# Point mutations in a minibinder against tRNA 2-thiouridine synthesizing protein D

The starting design is a 76-residue minibinder that rests its third and fourth helices against tRNA 2-thiouridine synthesizing protein D from Cellvibrionaceae. All structures and binding effects described here are computed, and none is measured.

Target sequence: MLFSLVINSGPHSLHGGTSYNALQYAQALVRNQHKIHRLFFYGDGVYNLNAQAITPQGEFDLAAAWSTFINENNIDSVVCIAAAARRGVLDESESKRHNKAAPNLLGNSELSGLGQLIEAAATSDRVITFG

Starting design: GLEPLRKGFSPNNPKHVKRFTKAVDQAIKEGDLQQAIDVLTIAYSLYKKKGKKSPKDDKKFQKWLNKNTAKIDAYQ

Predicted starting complex, target first:
């Protein structure tokens, strides 16, 4: 089956993380021979793809895990550009456009609009929302 | 709820555009962002089912879609 996942929660949830559960669910989909059409990071979920977030030693590095998963499976990973801008998560183009010091979006994901979620919802067999 | 909307969508039909835009605006007013997304998803699905689409029609549809997704983004 074809799935798309919407991740609305950041990596530092007080309860072990809705985003962590989303990653485990995505990994299980691939293990069970399903396909992921799109990951869409929305609201606070954009923080999962901040390359400059520091994970303390001994804690699980969720941003690194997302990056590895996306790359290994060639997943179309989209971060909502409006939500990202409000939260200071920028690609190179947005960083330059707004005269910011540097980009911080993980390079295996792209900024795009909510239209990418709408396309995913119209195309996928299932859309699962975390958060 | 959304059953009347499933009859059709064309960016060139003012009645369709008005009906769908009104449904989005109402969902946002009620704070139901998921319903606003669902309305736009129905419009997208109906538009994509059309057999003949010109680049001009695609541009008009995308412009309408972008305008309405921007309303939802402002709620973020």
């Amino acid at each position: 089956m074809l799935f798309s996942l919407v991740i609305n929660s950041g990596p530092h949830s007080l309860h072990g993380g809705t985003s962590y559960n989303a990653l485990q669910y995505a990994q299980a989909l691939v293990r069970n021979q399903h396909k992921i059409h799109r990951l869409f990071f929305y609201g606070d979920g954009v923080y999962n793809l901040n390359a400059q977030a520091i994970t303390p030693q001994g804690e699980f590095d969720l941003a690194a895990a997302w990056s590895t998963f996306i790359n290994e499976n060639n997943i179309d990973s989209v971060v909502c550009i409006a939500a990202a801008a409000r939260r200071g998560v920028l690609d190179e183009s947005e960083s330059k456009r707004h005269n910011k010091a540097a980009p911080n979006l993980l390079g295996n994901s792209e900024l795009s609009g909510l239209g990418q979620l709408i396309e995913a919802a119209a195309t996928s067999d299932r859309v699962i929302t975390f958060g | 709820g959304l059953e009347p909307l499933r009859k059709g969508f064309s960016p060139n039909n003012p009645k369709h555009v008005k009906r769908f835009t009104k449904a989005v605006d109402q969902a946002i007013k009620e704070g139901d962002l998921q319903q606003a997304i669902d309305v736009l998803t129905i419009a997208y699905s109906l538009y994509k089912k059309k057999g003949k689409k010109s680049p001009k029609d695609d541009k008009k549809f995308q412009k309408w879609l972008n305008k309405n997704t921007a309303k939802i983004d402002a709620y973020q």

From binder helix 3, L40 touches target I118, T41 meets A121 and A122, and Y44 lies across I118, E119 and A122. From helix 4, T69 and I72 contact target L114, while D73 sits against A82. The binder's terminal Q76 rests on target Y42 and hydrogen-bonds to it. Each step makes one mutation in the template, the best design up to that point.

## Step 1: D to Q at position 73

The mutant comes out behind in the prediction. In binder helix 4, aspartate touches target A82, and the longer, neutral glutamine reaches both A82 and L114. The added contact evidently does not compensate for the change in size or charge. The template is unchanged.

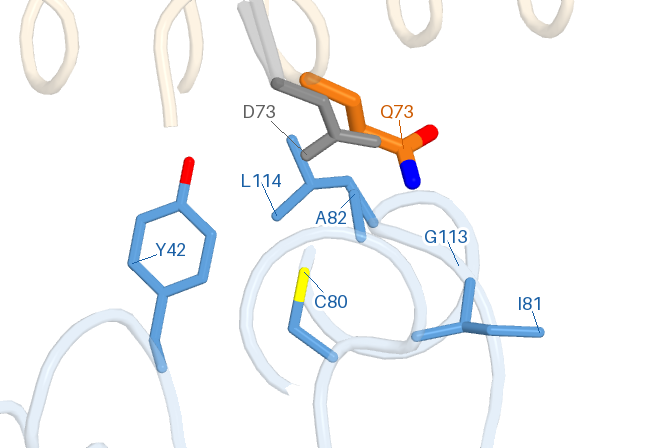
D to Q at position 73 near target Y42, A82 and L114, with the old side chain gray, the new one orange and target residues blue. Throughout, dashed lines are the polar contacts of just the one model drawn; some don't hold up in repeat predictions, and the text doesn't count them.

## Step 2: D to W at position 73

The modelled interface deteriorates sharply, and the binder can no longer be placed reliably. The space beside target A82 may be too tight for an indole ring, although the uncertain pose cannot confirm this. D73 stays.

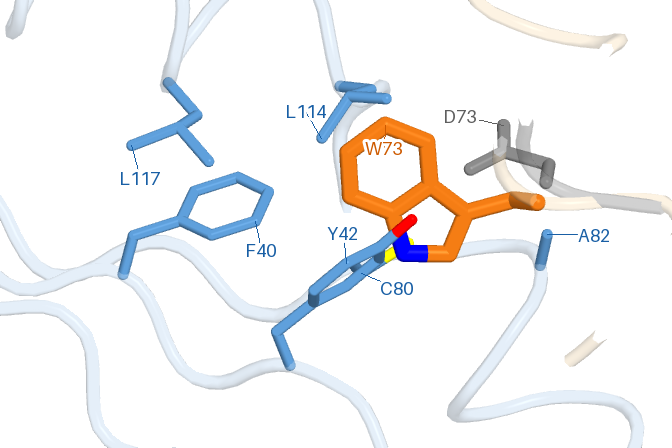
D to W at position 73, laid onto the template's pose, near target Y42, A82 and L114.

## Step 3: K to R at position 48

Arginine gives a better predicted binder and enters the template. Lysine at this helix 3 position has no persistent partner. Arginine forms a salt bridge with target E119, lies against A122, and hydrogen-bonds to T123 and the A122 backbone. Its broad guanidinium group can donate hydrogen bonds in several directions, which probably suits this end of the target helix. Binder Q76 also gains a hydrogen bond to the backbone of target G43.

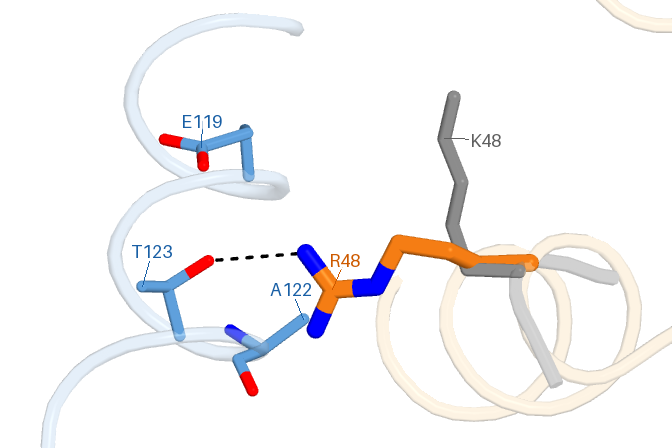
K to R at position 48, with target E119, A122 and T123.

## Step 4: T to D at position 69

This mutant is expected to be a much weaker binder and is set aside. Threonine in helix 4 contacts target L114, whereas with aspartate the binder's placement becomes uncertain. A plausible cause is the cost of stripping water from a carboxylate beside a nonpolar surface.

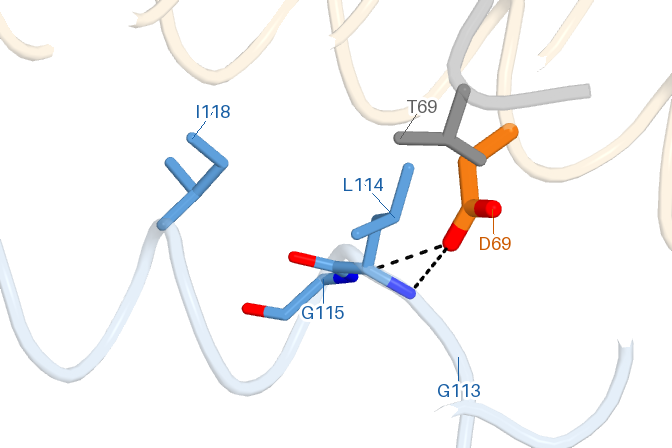
T to D at position 69, with target L114, G115 and I118.

## Step 5: Q to E at position 76

The modelled interface improves, and E76 is carried forward. The terminal glutamine touches target Y42 and A83 and hydrogen-bonds to Y42 and the G43 backbone. Glutamate keeps only the packing against Y42 but adds salt bridges to target R86 and R87. The two side chains have nearly the same shape, so charge complementarity is the likely source of the gain.

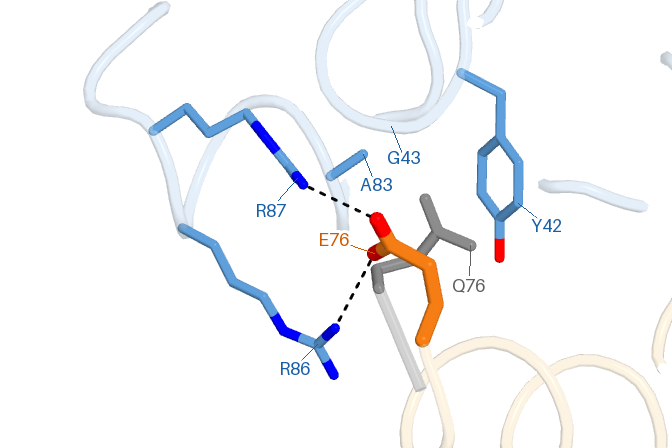
Q to E at position 76, with target Y42, G43, A83, R86 and R87.

## Step 6: Q to E at position 35

The prediction is essentially level, and the template keeps Q35. Neither side chain at this helix 3 position engages the target consistently. Binder R48 loses its contacts with target A122, at no evident cost.

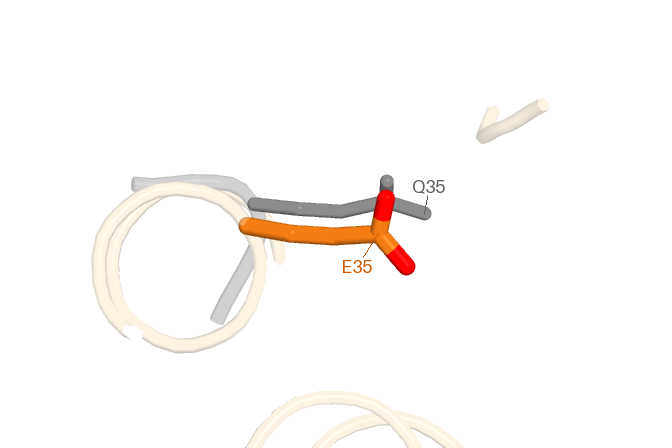
Q to E at position 35, with no target residue near enough to draw.

## Step 7: K to A at position 56

Predicted binding stays about the same, so K56 remains. Neither lysine nor alanine at this helix 4 position makes a lasting target contact, which fits the indifference to size and charge.

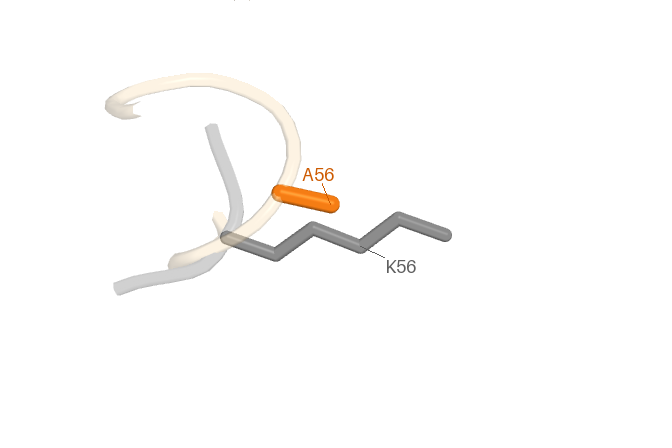
K to A at position 56, with no target residue in close range.

## Step 8: Y to N at position 75

The mutant comes out ahead in the prediction and becomes the template. Neither residue, at the end of helix 4, holds a contact with the target. Elsewhere, binder I37 gains contact with target L114, and E76 with G43. Removing the ring may let the binder settle differently, but no direct contact explains the gain.

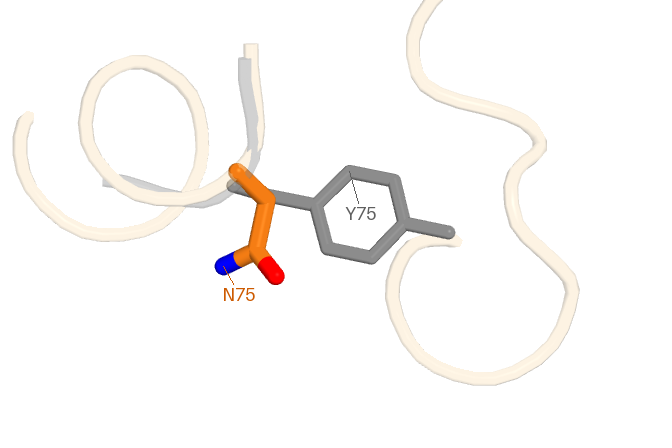
Y to N at position 75, with no target residue near enough to show.

## Step 9: T to L at position 69

Leucine makes a poorer predicted binder, and T69 stays. It keeps threonine's contact with target L114 and adds I118, while binder D73 also reaches L114. However, helix 3 gives up the contacts of I37 with L114, L40 with I118 and T41 with A122. The larger side chain may wedge that helix away. Together with step 4, this suggests that the site prefers a compact, uncharged residue.

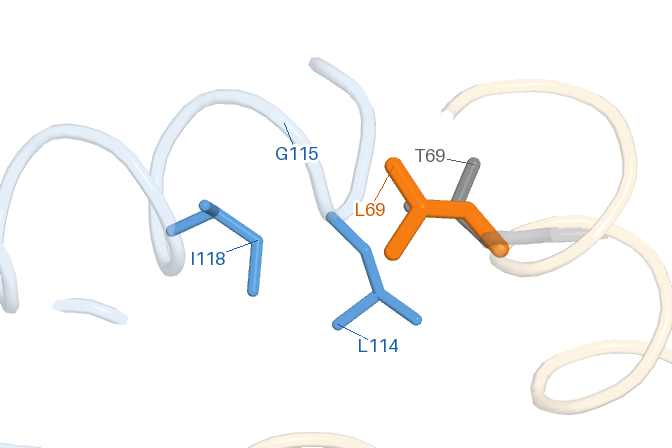
T to L at position 69, with target L114, G115 and I118.

## Step 10: E to Y at position 76

The mutant falls far behind in the prediction and is dropped. Glutamate rests against target Y42 and G43 and pairs with R86 and R87, whereas tyrosine finds no stable partner. Binder I37 shifts from target L114 and L117 to I118. Binder R48 regains its E119 salt bridge, which the template has by now lost, but this apparently cannot replace the terminal ion pairs.

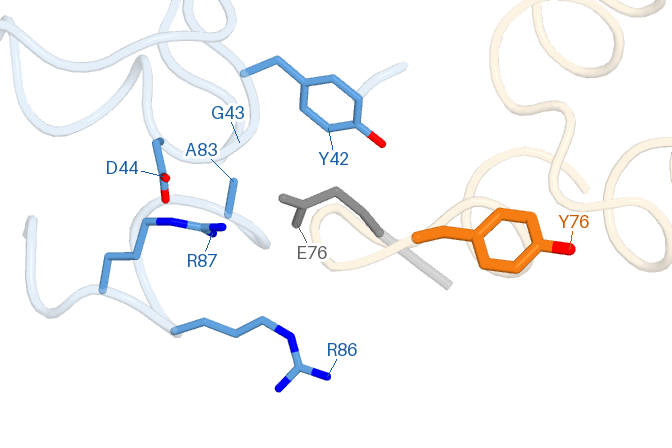
E to Y at position 76, with target Y42, G43, R86 and R87.

## Step 11: E to M at position 76

A much weaker binder is expected, so E76 stays. Methionine still touches target Y42 but loses G43 and has no charge to offer the arginines. Binder D73 also loses its contacts with target A82 and R86, and I37 leaves L117, suggesting that the terminal salt bridges help seat other residues.

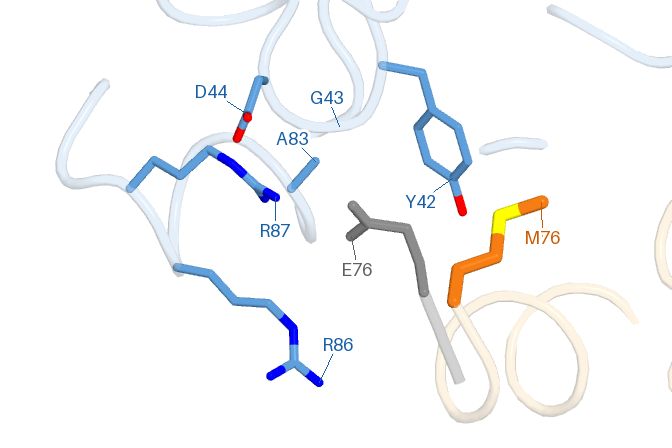
E to M at position 76, beside target Y42, R86 and R87.

## Step 12: E to R at position 76

The modelled interface deteriorates greatly, and the template stands. Of glutamate's contacts, arginine retains only target Y42. The salt bridges vanish, and the positive charge probably meets repulsion from target R86 and R87.

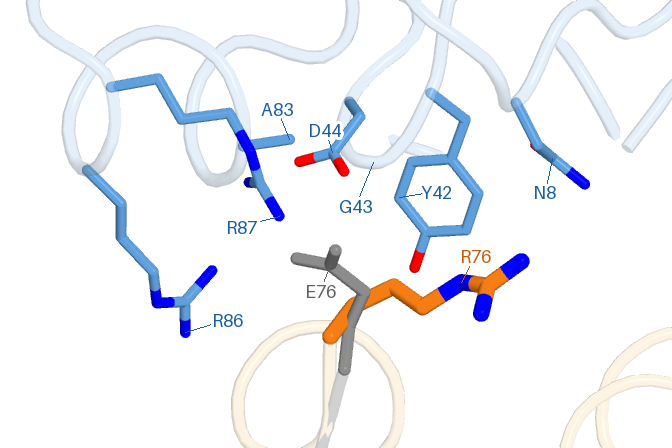
E to R at position 76, with target Y42, D44, R86 and R87.

## Step 13: D to S at position 73

Serine yields a far poorer predicted binder and is not kept. In the present template, D73 hydrogen-bonds to target Y42, touches A82 and bonds to R86 through its own backbone. Serine preserves only the backbone bond, presumably being too short for the rest. The contacts of binder I37 with target L114 and of E76 with G43 also disappear.

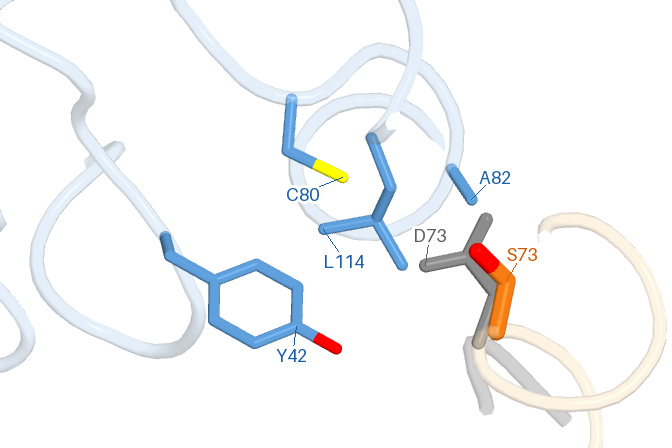
D to S at position 73, with target Y42, C80, A82 and L114.

## Step 14: E to D at position 76

The mutant comes out behind in the prediction, though by less than the preceding replacements of E76, and glutamate stays. Aspartate keeps the salt bridge with target R87 but loses R86, Y42 and G43. Its charge seems to preserve part of the benefit, while the missing methylene limits its reach.

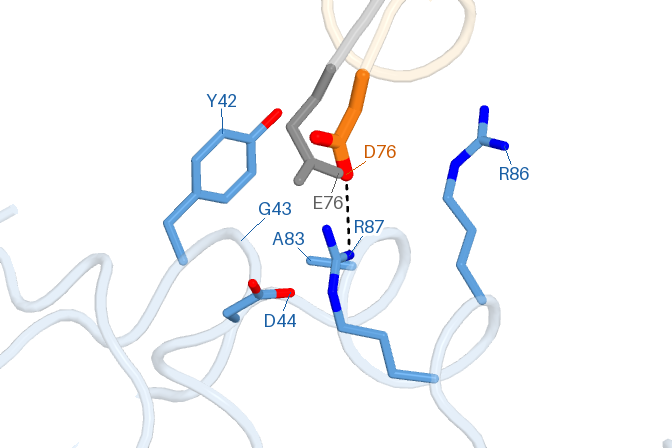
E to D at position 76, with target Y42, G43, R86 and R87.

## Step 15: E to L at position 76

This is a much poorer predicted binder, leaving the template as it is. Leucine contacts target Y42 but gives up G43 and the salt bridges, while binder D73 gains L114. Nonpolar contact appears to be no substitute for charge pairing here.

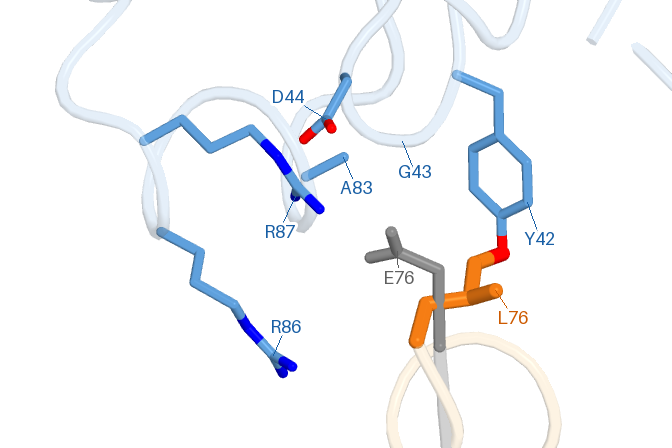
E to L at position 76, near target Y42, R86 and R87.

## Step 16: E to K at position 76

Lysine is expected to bind far more weakly and is discarded. It preserves glutamate's packing against both target Y42 and G43, and binder R48 recovers its salt bridge with E119. With that packing intact, the reversed charge beside target R86 and R87 is the likely cause.

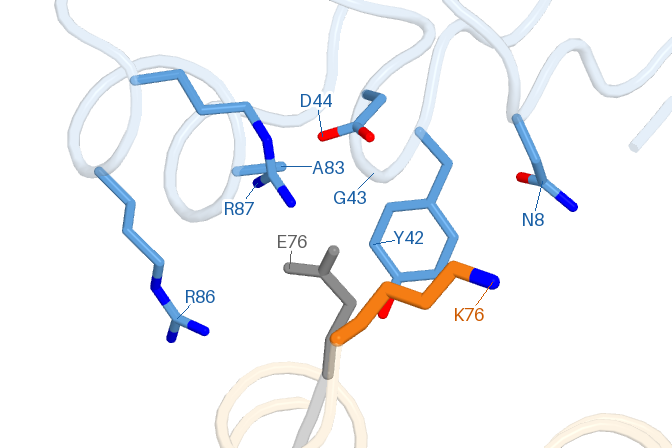
E to K at position 76, with target Y42, G43, R86 and R87.

## Step 17: E to Q at position 76

Restoring the original residue puts the design far behind in the prediction, so E76 remains. Glutamine touches only target Y42, losing G43 and the salt bridges. As in step 5, the similar shapes point to the carboxylate as the important feature.

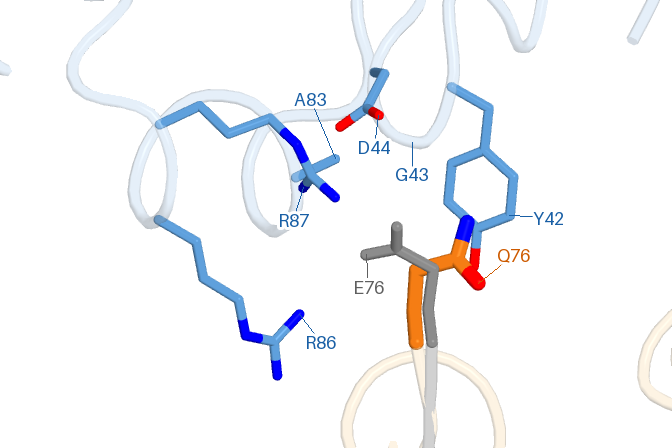
E to Q at position 76, beside target Y42, G43, R86 and R87.

## Step 18: D to E at position 73

The modelled interface deteriorates steeply, and D73 is retained. Glutamate keeps the contact with target A82 and the backbone bond to R86. It also touches L114 and hydrogen-bonds to that residue's backbone, but loses the bond to Y42. Binder E76 trades its packing against target G43 for a hydrogen bond to the G43 backbone. Since charge is conserved, this site seems to need aspartate's particular length, consistent with the glutamine, tryptophan and serine results.

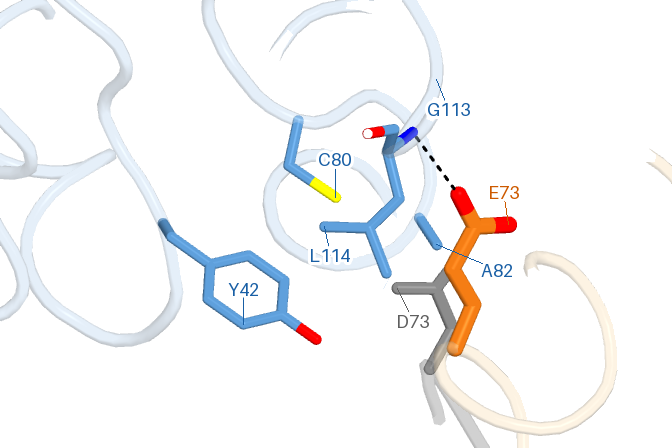
D to E at position 73, with target Y42, A82, G113 and L114.

## Step 19: Y to Q at position 44

The mutant is expected to be a much weaker binder, and Y44 stays. Tyrosine in helix 3 covers target I118, E119 and A122, while glutamine reaches only I118 and A122. Binder T41 also loses A122, although R48 regains its E119 salt bridge. The flat ring probably covers the target helix better than a flexible amide can.

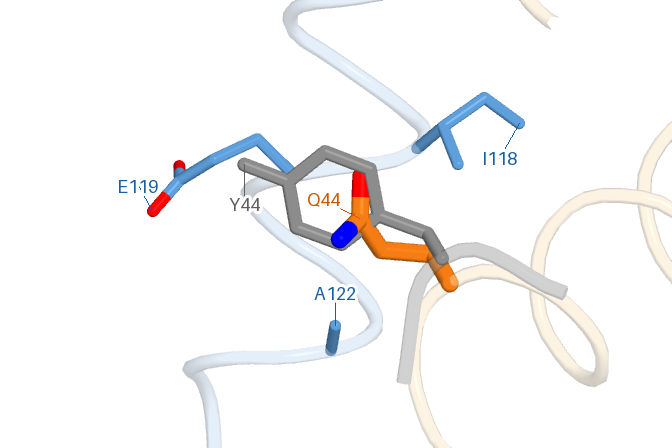
Y to Q at position 44, with target I118, E119 and A122.

## The final design

The best design overall carries K to R at position 48, Q to E at position 76 and Y to N at position 75. It is a far better predicted binder than the starting design, and its interface is modelled with confidence.

Final design: GLEPLRKGFSPNNPKHVKRFTKAVDQAIKEGDLQQAIDVLTIAYSLYRKKGKKSPKDDKKFQKWLNKNTAKIDANE

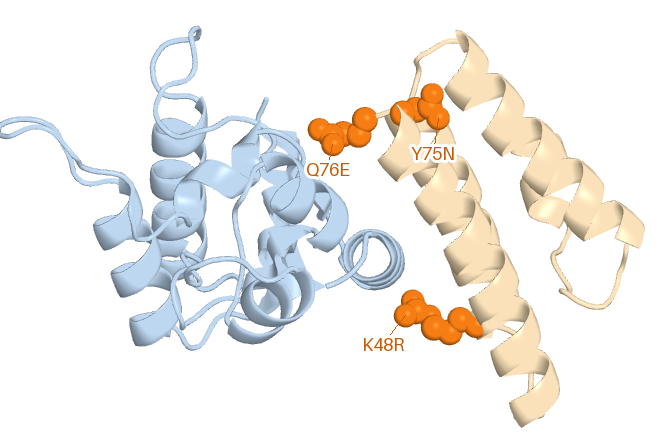
The final complex, with the target pale blue, the binder pale orange and side chains that differ from the start as orange spheres.

## What this target wants from a binder

The predictions favor close, largely nonpolar packing along the target helix from L114 to A122, supplied by binder I37, L40, T41, Y44, T69 and I72. Within this group, position 44 does better with tyrosine than glutamine, and position 69 with compact threonine than aspartate or leucine. The other members are untested by mutation. At the helix end, arginine at binder position 48 is preferred to lysine and hydrogen-bonds to target T123 and the A122 backbone. Its salt bridge to E119 is intermittent and absent from the final model.

Near target Y42, R86 and R87, the predictions favor acidic residues of specific lengths: aspartate at binder position 73 and glutamate at 76. They disfavor longer or shorter side chains at 73, and neutral or positive ones at 76, where aspartate is only a partial substitute. Away from the target, asparagine is preferred to tyrosine at 75, apparently indirectly, while the mutations at 35 and 56 make little difference. Added contacts are not enough in these models when they displace the ones that seat the binder.